# Mutating a minibinder against a cyanobacterial bleomycin resistance protein

The starting design is a 74-residue minibinder that lays its second helix across the strands and loops of its target, a bleomycin resistance protein from Cyanobacteriota. All structures and binding outcomes described here come from computation, and none has been measured.

Target sequence: MLCNVAIPMLPSRDLSRTIAFYQKLGFQASSDPNAQDLDYSIVSRETIELHFFRFAEIIPAESYAGCYLRVRDVDSLFREFQIQSLPFEGIPRLGKIANQPWGMREFYLVDLDGNLIKIGQVIAA

Starting binder sequence: RRIRFKAPVKKSFLAEADDIIKDYIGYMERVEDSSLDDDYYSVTIDASVDGMTGAEALGHADDVTKHLQVLNKQ

Co-folded model of the target and the binder:
């Protein structure tokens, strides 16, 4: 199962808080969320891998950072994220799931640092 | 505050593309086209993002771009 992939590198004001946030969403991390002096960290679940670099000067409401994740089961992932009771407004937040005119069923996450994570599954004909 | 981005649009679908962009019309409009090759324009889309976060603006730009990609495959 070797295929070409792209891996996002996203900014974080505080990597320990970022690690803890994504761990609650079912991601695994290679670093203890209590570790100090982190400048770079990786979180993953299944084949999804996200990298974070420390950038303490982020203003989350002004950030344009983000990525799109194409997944096999968007509904299952949405239900797992929904358990965390994130707000539907503000930063962080969890957007609503819906079918889109571009043939994707998708939702989105805005994380602690304002990164937009769009998550979608191709709608089978 | 404004953002500007470009998207490819098949020349034969320019009117339909403009209709799609206008569905976001409260803050997006097509402002210029340049020929990319024989079949495509690179259209420039300009949008007001006053009152929205960067994440919202990024999401809308992604949404429009993907909608136009589907149009191009008609």
């Amino acid at each position: 199962m070797l295929c070409n992939v792209a891996i996002p590198m996203l900014p974080s004001r505080d990597l320990s808080r970022t690690i803890a946030f994504y761990q609650k969403l079912g991601f695994q991390a290679s670093s203890d969320p209590n570790a100090q002096d982190l400048d770079y960290s990786i979180v993953s679940r299944e084949t999804i891998e996200l990298h974070f670099f420390r950038f303490a000067e982020i203003i989350p409401a002004e950030s344009y950072a983000g990525c799109y994740l194409r997944v096999r089961d968007v509904d299952s992932l949405f239900r797992e994220f929904q358990i965390q009771s994130l707000p539907f407004e503000g930063i962080p937040r969890l957007g609503k799931i819906a079918n889109q005119p571009w043939g994707m069923r998708e939702f989105y996450l805005v994380d602690l640092d304002g990164n937009l994570i769009k998550i979608g599954q191709v709608i089978a004909a | 505050r404004r953002i500007r981005f470009k998207a490819p649009v098949k020349k034969s679908f320019l009117a339909e593309a403009d209709d799609i962009i206008k569905d976001y019309i409260g803050y997006m409009e097509r402002v210029e086209d340049s020929s990319l090759d024989d079949d495509y324009y690179s259209v420039t889309i300009d949008a007001s993002v006053d009152g929205m976060t960067g994440a919202e603006a990024l999401g809308h730009a992604d949404d429009v771009t993907k909608h136009l990609q589907v149009l191009n495959k008609q």

At the head of the helix, binder Gly54 forms a backbone hydrogen bond with target Ala61, and Ala55 rests against the target's Val110 and Leu116. Binder Glu56 forms a salt bridge with target Arg93, while binder Asp62 and Asp63 pair with target Lys118. Further along, the binder's Lys66, His67 and Val70 gather around target Trp102. Outside the helix, binder Arg1 and Ile3 touch target Tyr64. Every mutation below is made in the binder.

## Step 1: Positions 53, 55 and 58

Mutating Thr53 to Ala, Ala55 to Gly and Leu58 to Ile weakens predicted binding. Thr53 originally touches target Ala61, and the other two lean on target Leu116, but the variant cannot be placed reliably. Lost nonpolar surface and a more flexible helix may both contribute.

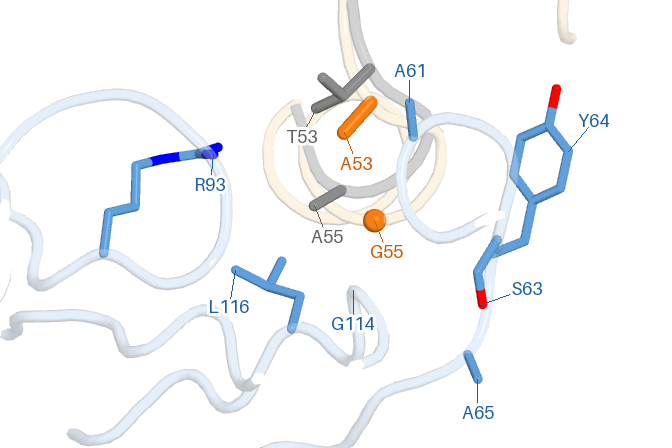
Ala55 to Gly and Thr53 to Ala near target Ala61, Tyr64 and Leu116, with old side chains gray, new ones orange and target residues blue. In every panel, a dashed line is a polar contact in that particular model; only those that persist from model to model count as bonds in the text.

## Step 2: Position 54

With Gly54 to Ala, computed binding goes down. The glycine's backbone bonds to target Ala61, whereas the variant has no dependable bound position. The added methyl group may be awkward in this particular version of the interface, though no contact shows why.

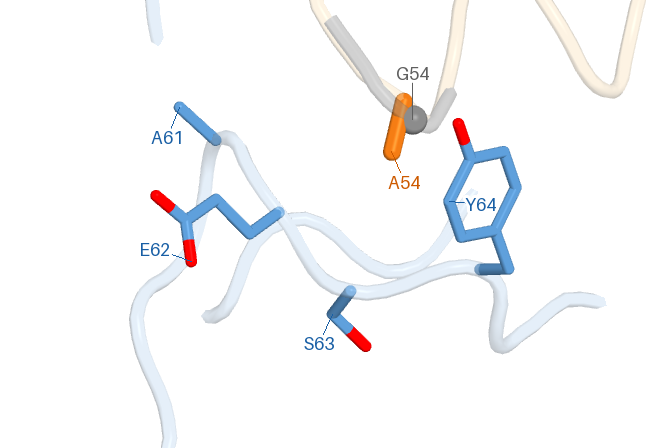
Gly54 to Ala beside target Ala61, Glu62, Ser63 and Tyr64.

## Step 3: Positions 1, 54 and 63

Arg1 to Trp, Gly54 to Leu and Asp63 to Tyr give a design far inferior by the score. The original residues hydrogen-bond to target Tyr64 and Ala61 and pair with target Lys118, respectively. The new arrangement is uncertain, and added bulk or lost charge could be responsible.

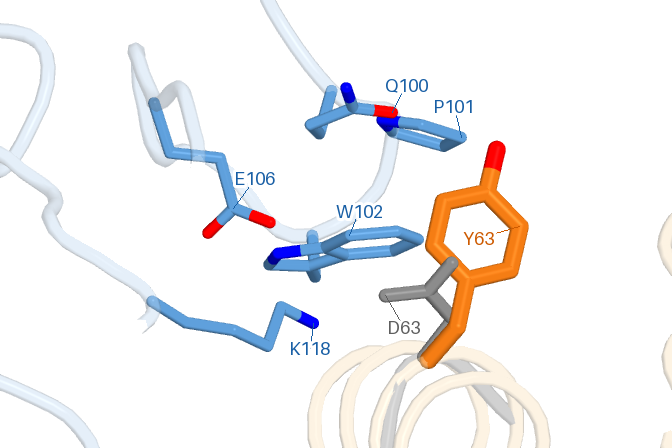
Asp63 to Tyr near target Trp102, Glu106 and Lys118, with the variant laid onto the earlier design's pose.

## Step 4: Position 55

Ala55 to Met makes the modelled interaction weaker. Alanine fits against the target's Val110 and Leu116, but with methionine no convincing complex emerges. This hydrophobic patch probably has little room for a long side chain.

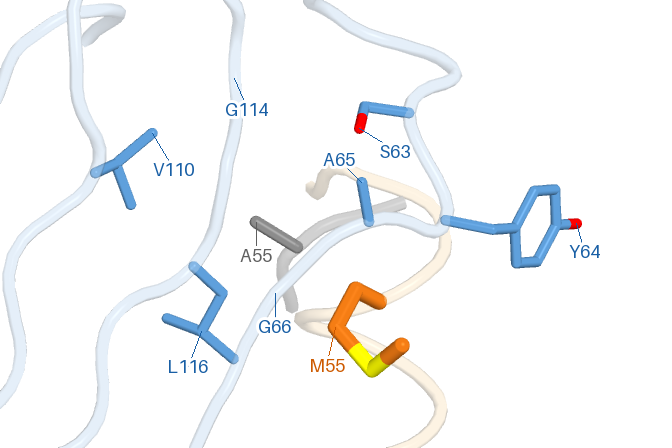
Ala55 to Met among target Tyr64, Val110 and Leu116.

## Step 5: Position 66

Lys66 to Arg leaves predicted binding about unchanged. Both side chains lie against target Trp102. Arginine gives up a contact with target Tyr68 but escapes the like charge of target Lys118, and these effects may cancel. The running best keeps lysine.

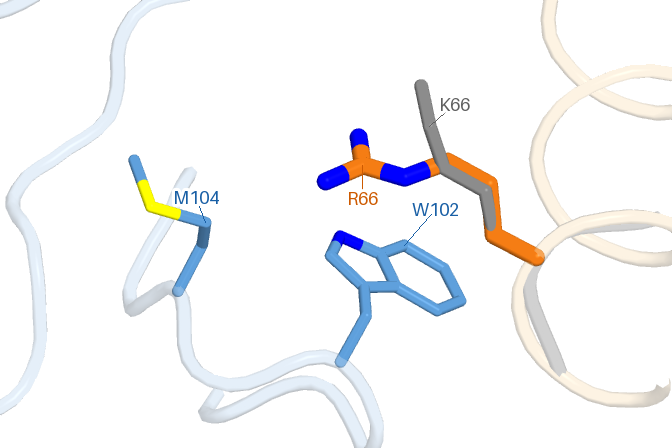
Lys66 to Arg near target Trp102 and Met104, with the old binder laid onto the new pose.

## Step 6: Positions 1, 58 and 63

Computed binding goes down sharply with Arg1 to Tyr, Leu58 to Phe and Asp63 to Thr. The residues replaced meet the target's Tyr64, Leu116 and Lys118, and the variant's placement is unresolved. Threonine cannot form aspartate's salt bridge, but either aromatic ring could share the blame.

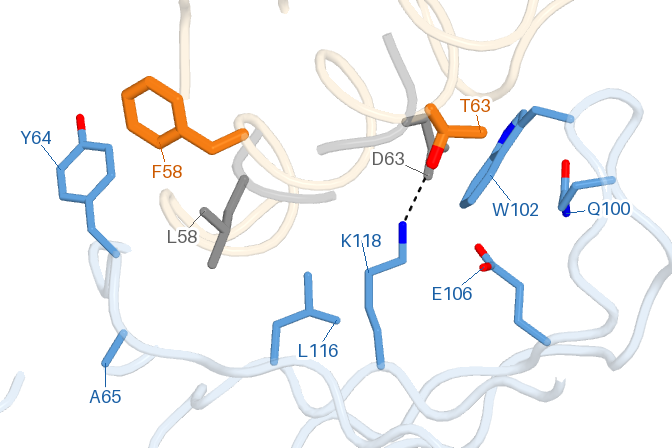
Asp63 to Thr and Leu58 to Phe near target Trp102, Leu116 and Lys118.

## Step 7: Position 63

Asp63 to Ile is expected to hurt binding. Aspartate touches target Trp102 and pairs with target Lys118, despite lying near the negative target Glu106. The isoleucine variant finds no clear seat, suggesting that the salt bridge is worth more than relief from that repulsion.

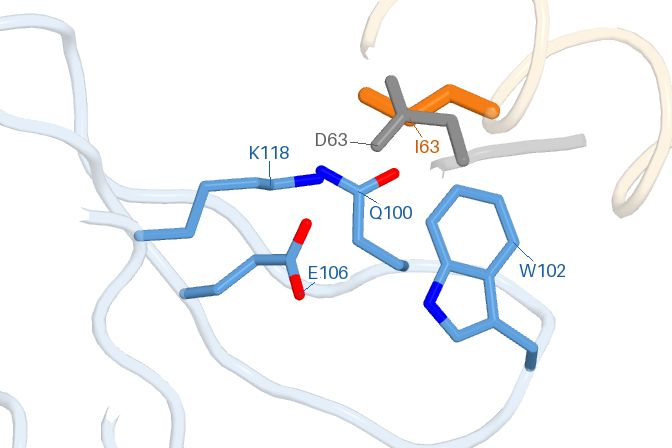
Asp63 to Ile near target Trp102, Glu106 and Lys118.

## Step 8: Position 49

After Val49 to Ala, predicted binding is stronger, and the variant becomes the running best. Neither residue at this loop position makes lasting contact with the target. A backbone hydrogen bond appears between binder Arg2 and target Tyr64, so the effect is presumably indirect.

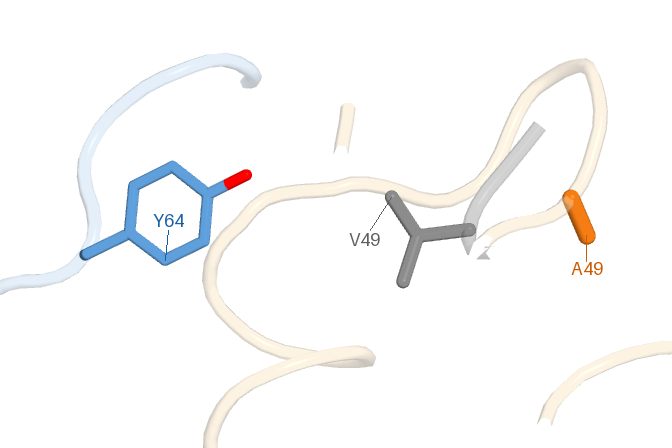
Val49 to Ala, shown with target Tyr64.

## Step 9: Positions 54, 56 and 62

Gly54 to Lys, Glu56 to Gln and Asp62 to Asn make the modelled interaction much weaker, with no trustworthy pose. The amides cannot form the acids' salt bridges to the target's Arg93 and Lys118, and lysine may crowd the approach to target Ala61. These possible causes cannot be separated.

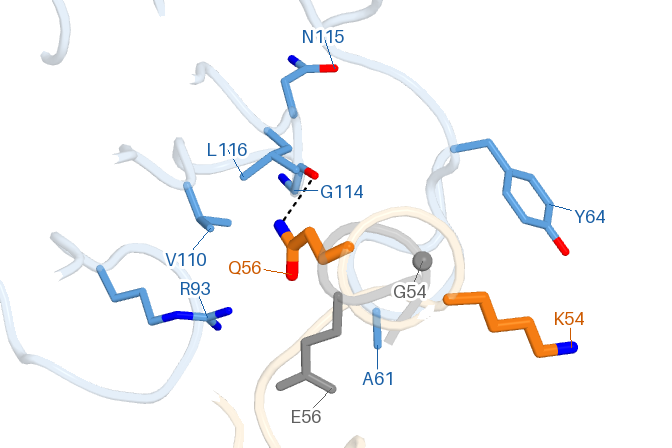
Gly54 to Lys and Glu56 to Gln near target Ala61, Tyr64 and Arg93.

## Step 10: Position 59

Gly59 to Ser raises computed binding and joins the running best. Glycine only grazes the target's Leu116 and Lys118, whereas serine hydrogen-bonds to Lys118, a likely source of the gain. The helix also resettles: binder Gly54 switches its backbone bond from target Ala61 to Ser63, and binder Ala55 nestles against the target's Tyr64 and Leu116. Binder Arg2 and Ile3 release target Tyr64.

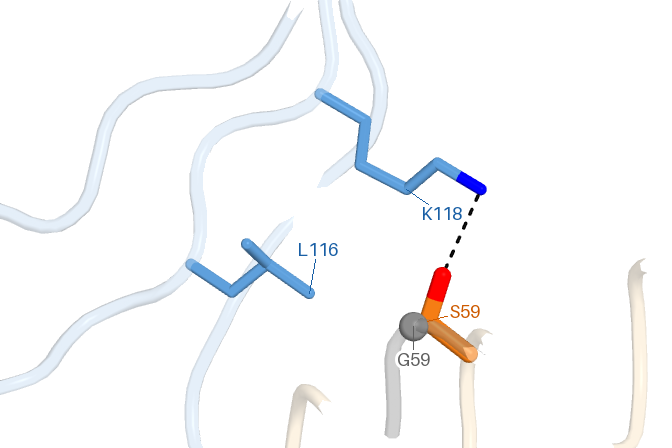
Gly59 to Ser beside target Leu116 and Lys118.

## Step 11: Positions 25, 54 and 66

Ile25 to Gly, Gly54 to Ala and Lys66 to Arg together prove superior by the score, and all are carried forward. Position 25 has no stable target contact. Ala54 restores the backbone bond to target Ala61 and touches the target's Glu62 and Tyr64, while Arg66 stays on target Trp102, clear of Lys118. Binder Gly51, Thr53 and Glu56 gain contacts with target Arg93, Ile91 and Tyr108, respectively.

Alanine alone at position 54 was unfavorable in step 2, so its effect may depend on the other mutations now present. No single change can take the credit.

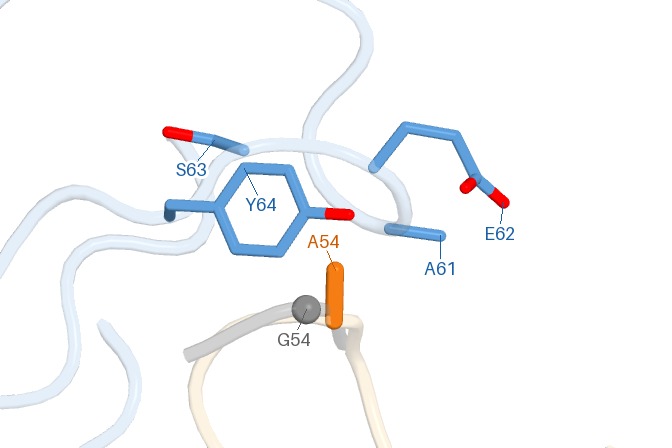
Gly54 to Ala against target Ala61, Glu62, Ser63 and Tyr64.

## Step 12: Positions 3, 23 and 40

The modelled interaction gets stronger with Ile3 to Glu, Asp23 to Glu and Tyr40 to Phe, which enter the running best. None holds a contact with the target before or after. Binder Glu56 now also lies against the ring of target Tyr108, but the contacts do not reveal how these mutations bring that about.

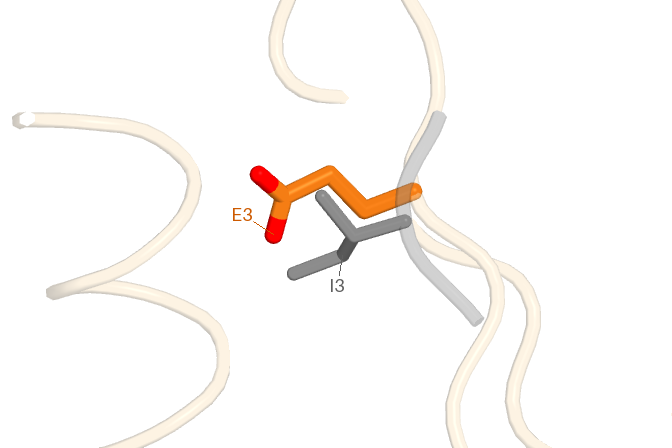
Ile3 to Glu, with no target residue close enough to be drawn.

## Step 13: Positions 52, 53 and 66

Predicted binding is far weaker with Met52 to Ser, Thr53 to Ile and Arg66 to Gln. Beforehand, Met52 brushes target Arg93, Thr53 touches the target's Ala61 and Ile91, and Arg66 rests on target Trp102. The variant cannot be located with confidence, perhaps because the loop entering the helix is disturbed or a positive charge is lost beside the aromatic ring.

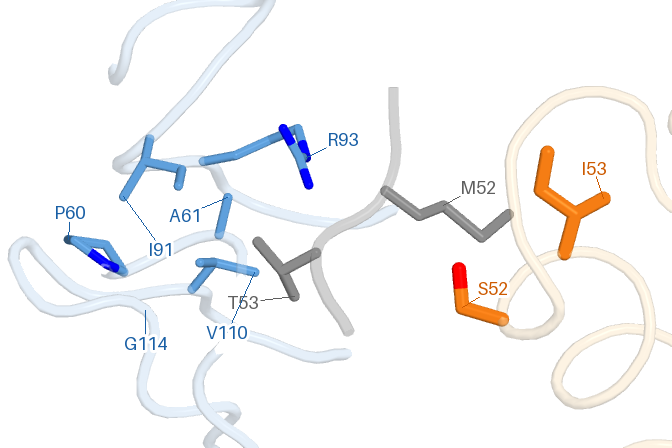
Thr53 to Ile and Met52 to Ser near target Ala61, Ile91 and Arg93, with the variant laid onto the earlier design's pose.

## Step 14: Positions 56, 63 and 67

Glu56 to Gln, Asp63 to Ser and His67 to Pro are expected to hurt binding greatly. They remove the charges that pair with the target's Arg93 and Lys118 and replace the histidine touching target Pro101. No credible pose remains. Proline also tends to break helices, so several explanations are possible.

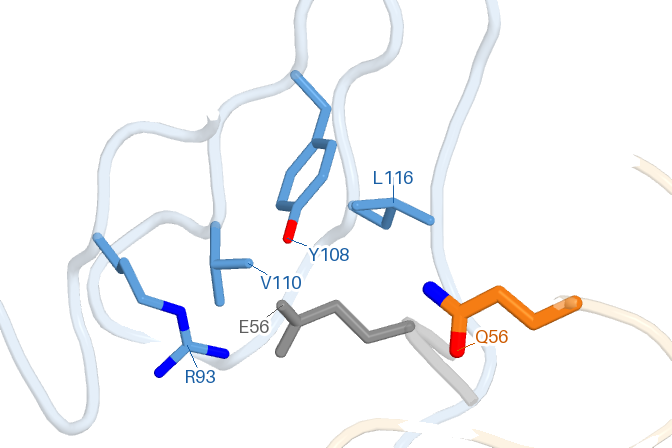
Glu56 to Gln near target Arg93, Tyr108 and Val110, with the variant laid onto the earlier design's pose.

## Step 15: Positions 3, 54 and 66

Reverting Glu3 to Ile, Ala54 to Gly and Arg66 to Lys lowers computed binding. Position 3 stays off the target. Gly54 bonds to target Ser63 instead of Ala61 and loses alanine's packing, while Lys66 again approaches target Lys118. Binder Thr53 leaves target Ile91, and binder Glu56 leaves target Tyr108. New contacts from binder Glu56 to target Leu116 and binder His67 to target Trp102 apparently do not compensate.

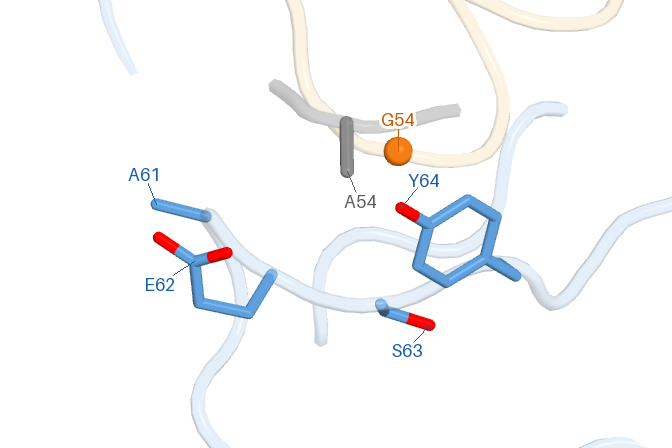
Ala54 to Gly beside target Ala61, Glu62, Ser63 and Tyr64.

## Step 16: Position 3

Glu3 to Phe is inferior by the score. Neither side chain engages the target, so the cause is probably indirect. Binder His67 gains target Trp102, but binder Arg1 loses its hydrogen bond to the backbone of target Ala61, and binder Glu56 no longer rests against target Tyr108.

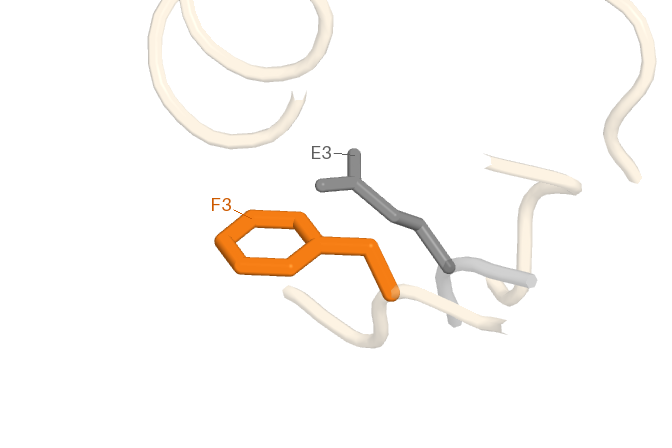
Glu3 to Phe, with no target residue near enough to be drawn.

## Step 17: Position 56

Glu56 to Asp weakens predicted binding. The shorter acid keeps the salt bridge with target Arg93 but loses the hydrogen bond to target Tyr108 and the packing against target Tyr108 and Val110. Reach evidently matters here as well as charge.

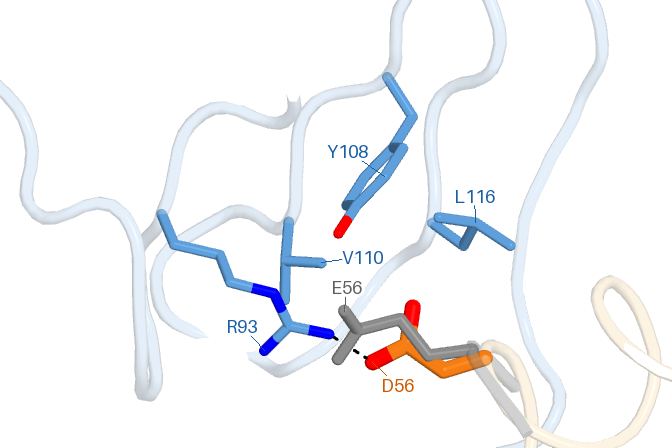
Glu56 to Asp near target Arg93, Tyr108 and Val110.

## The final design and what the target favors

The best design overall is that of step 12. It has a confidently modelled interface and far stronger predicted binding than the start, and carries Glu3, Glu23, Gly25, Phe40, Ala49, Ala54, Ser59 and Arg66.

Final binder sequence: RRERFKAPVKKSFLAEADDIIKEYGGYMERVEDSSLDDDFYSVTIDASADGMTAAEALSHADDVTRHLQVLNKQ

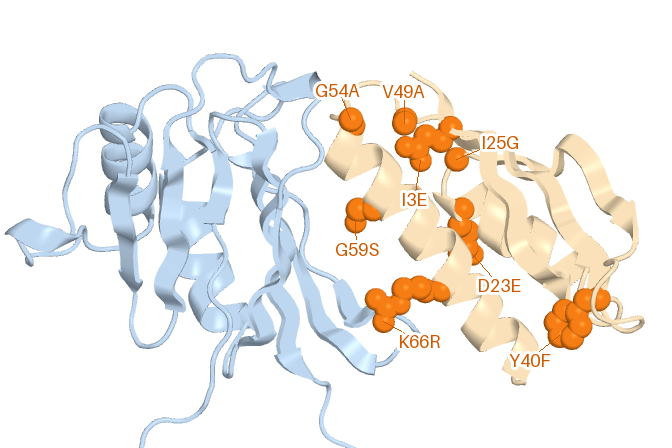
The final complex, with the target pale blue, the binder pale orange and side chains that differ from the start as orange spheres.

The predictions favor small residues at the head of the binder's second helix, where Ala54 and Ala55 bond backbone to backbone with the target's Ala61 and Ser63 and fit against its Tyr64. The preference for alanine at position 54 appears only alongside other mutations. Binder Thr53, Leu58 and Arg1 flank this site, meeting target Ile91, Tyr64 and Glu62, respectively.

In the middle of the helix, the predictions favor glutamate at binder position 56, long enough to engage both Arg93 and Tyr108 of the target, and serine at 59 with aspartate at 63 to hold target Lys118. Binder Arg66, His67 and Val70 cover the target's Pro101 and Trp102, although arginine alone showed no clear advantage over lysine.

The changes to avoid, by these predictions, are a long side chain at binder position 55, a shorter acid at 56, a hydrophobic replacement for Asp63 and phenylalanine at 3. Bulky residues at 54 and neutral ones at 56 also look unfavorable, though they were tried only in combination.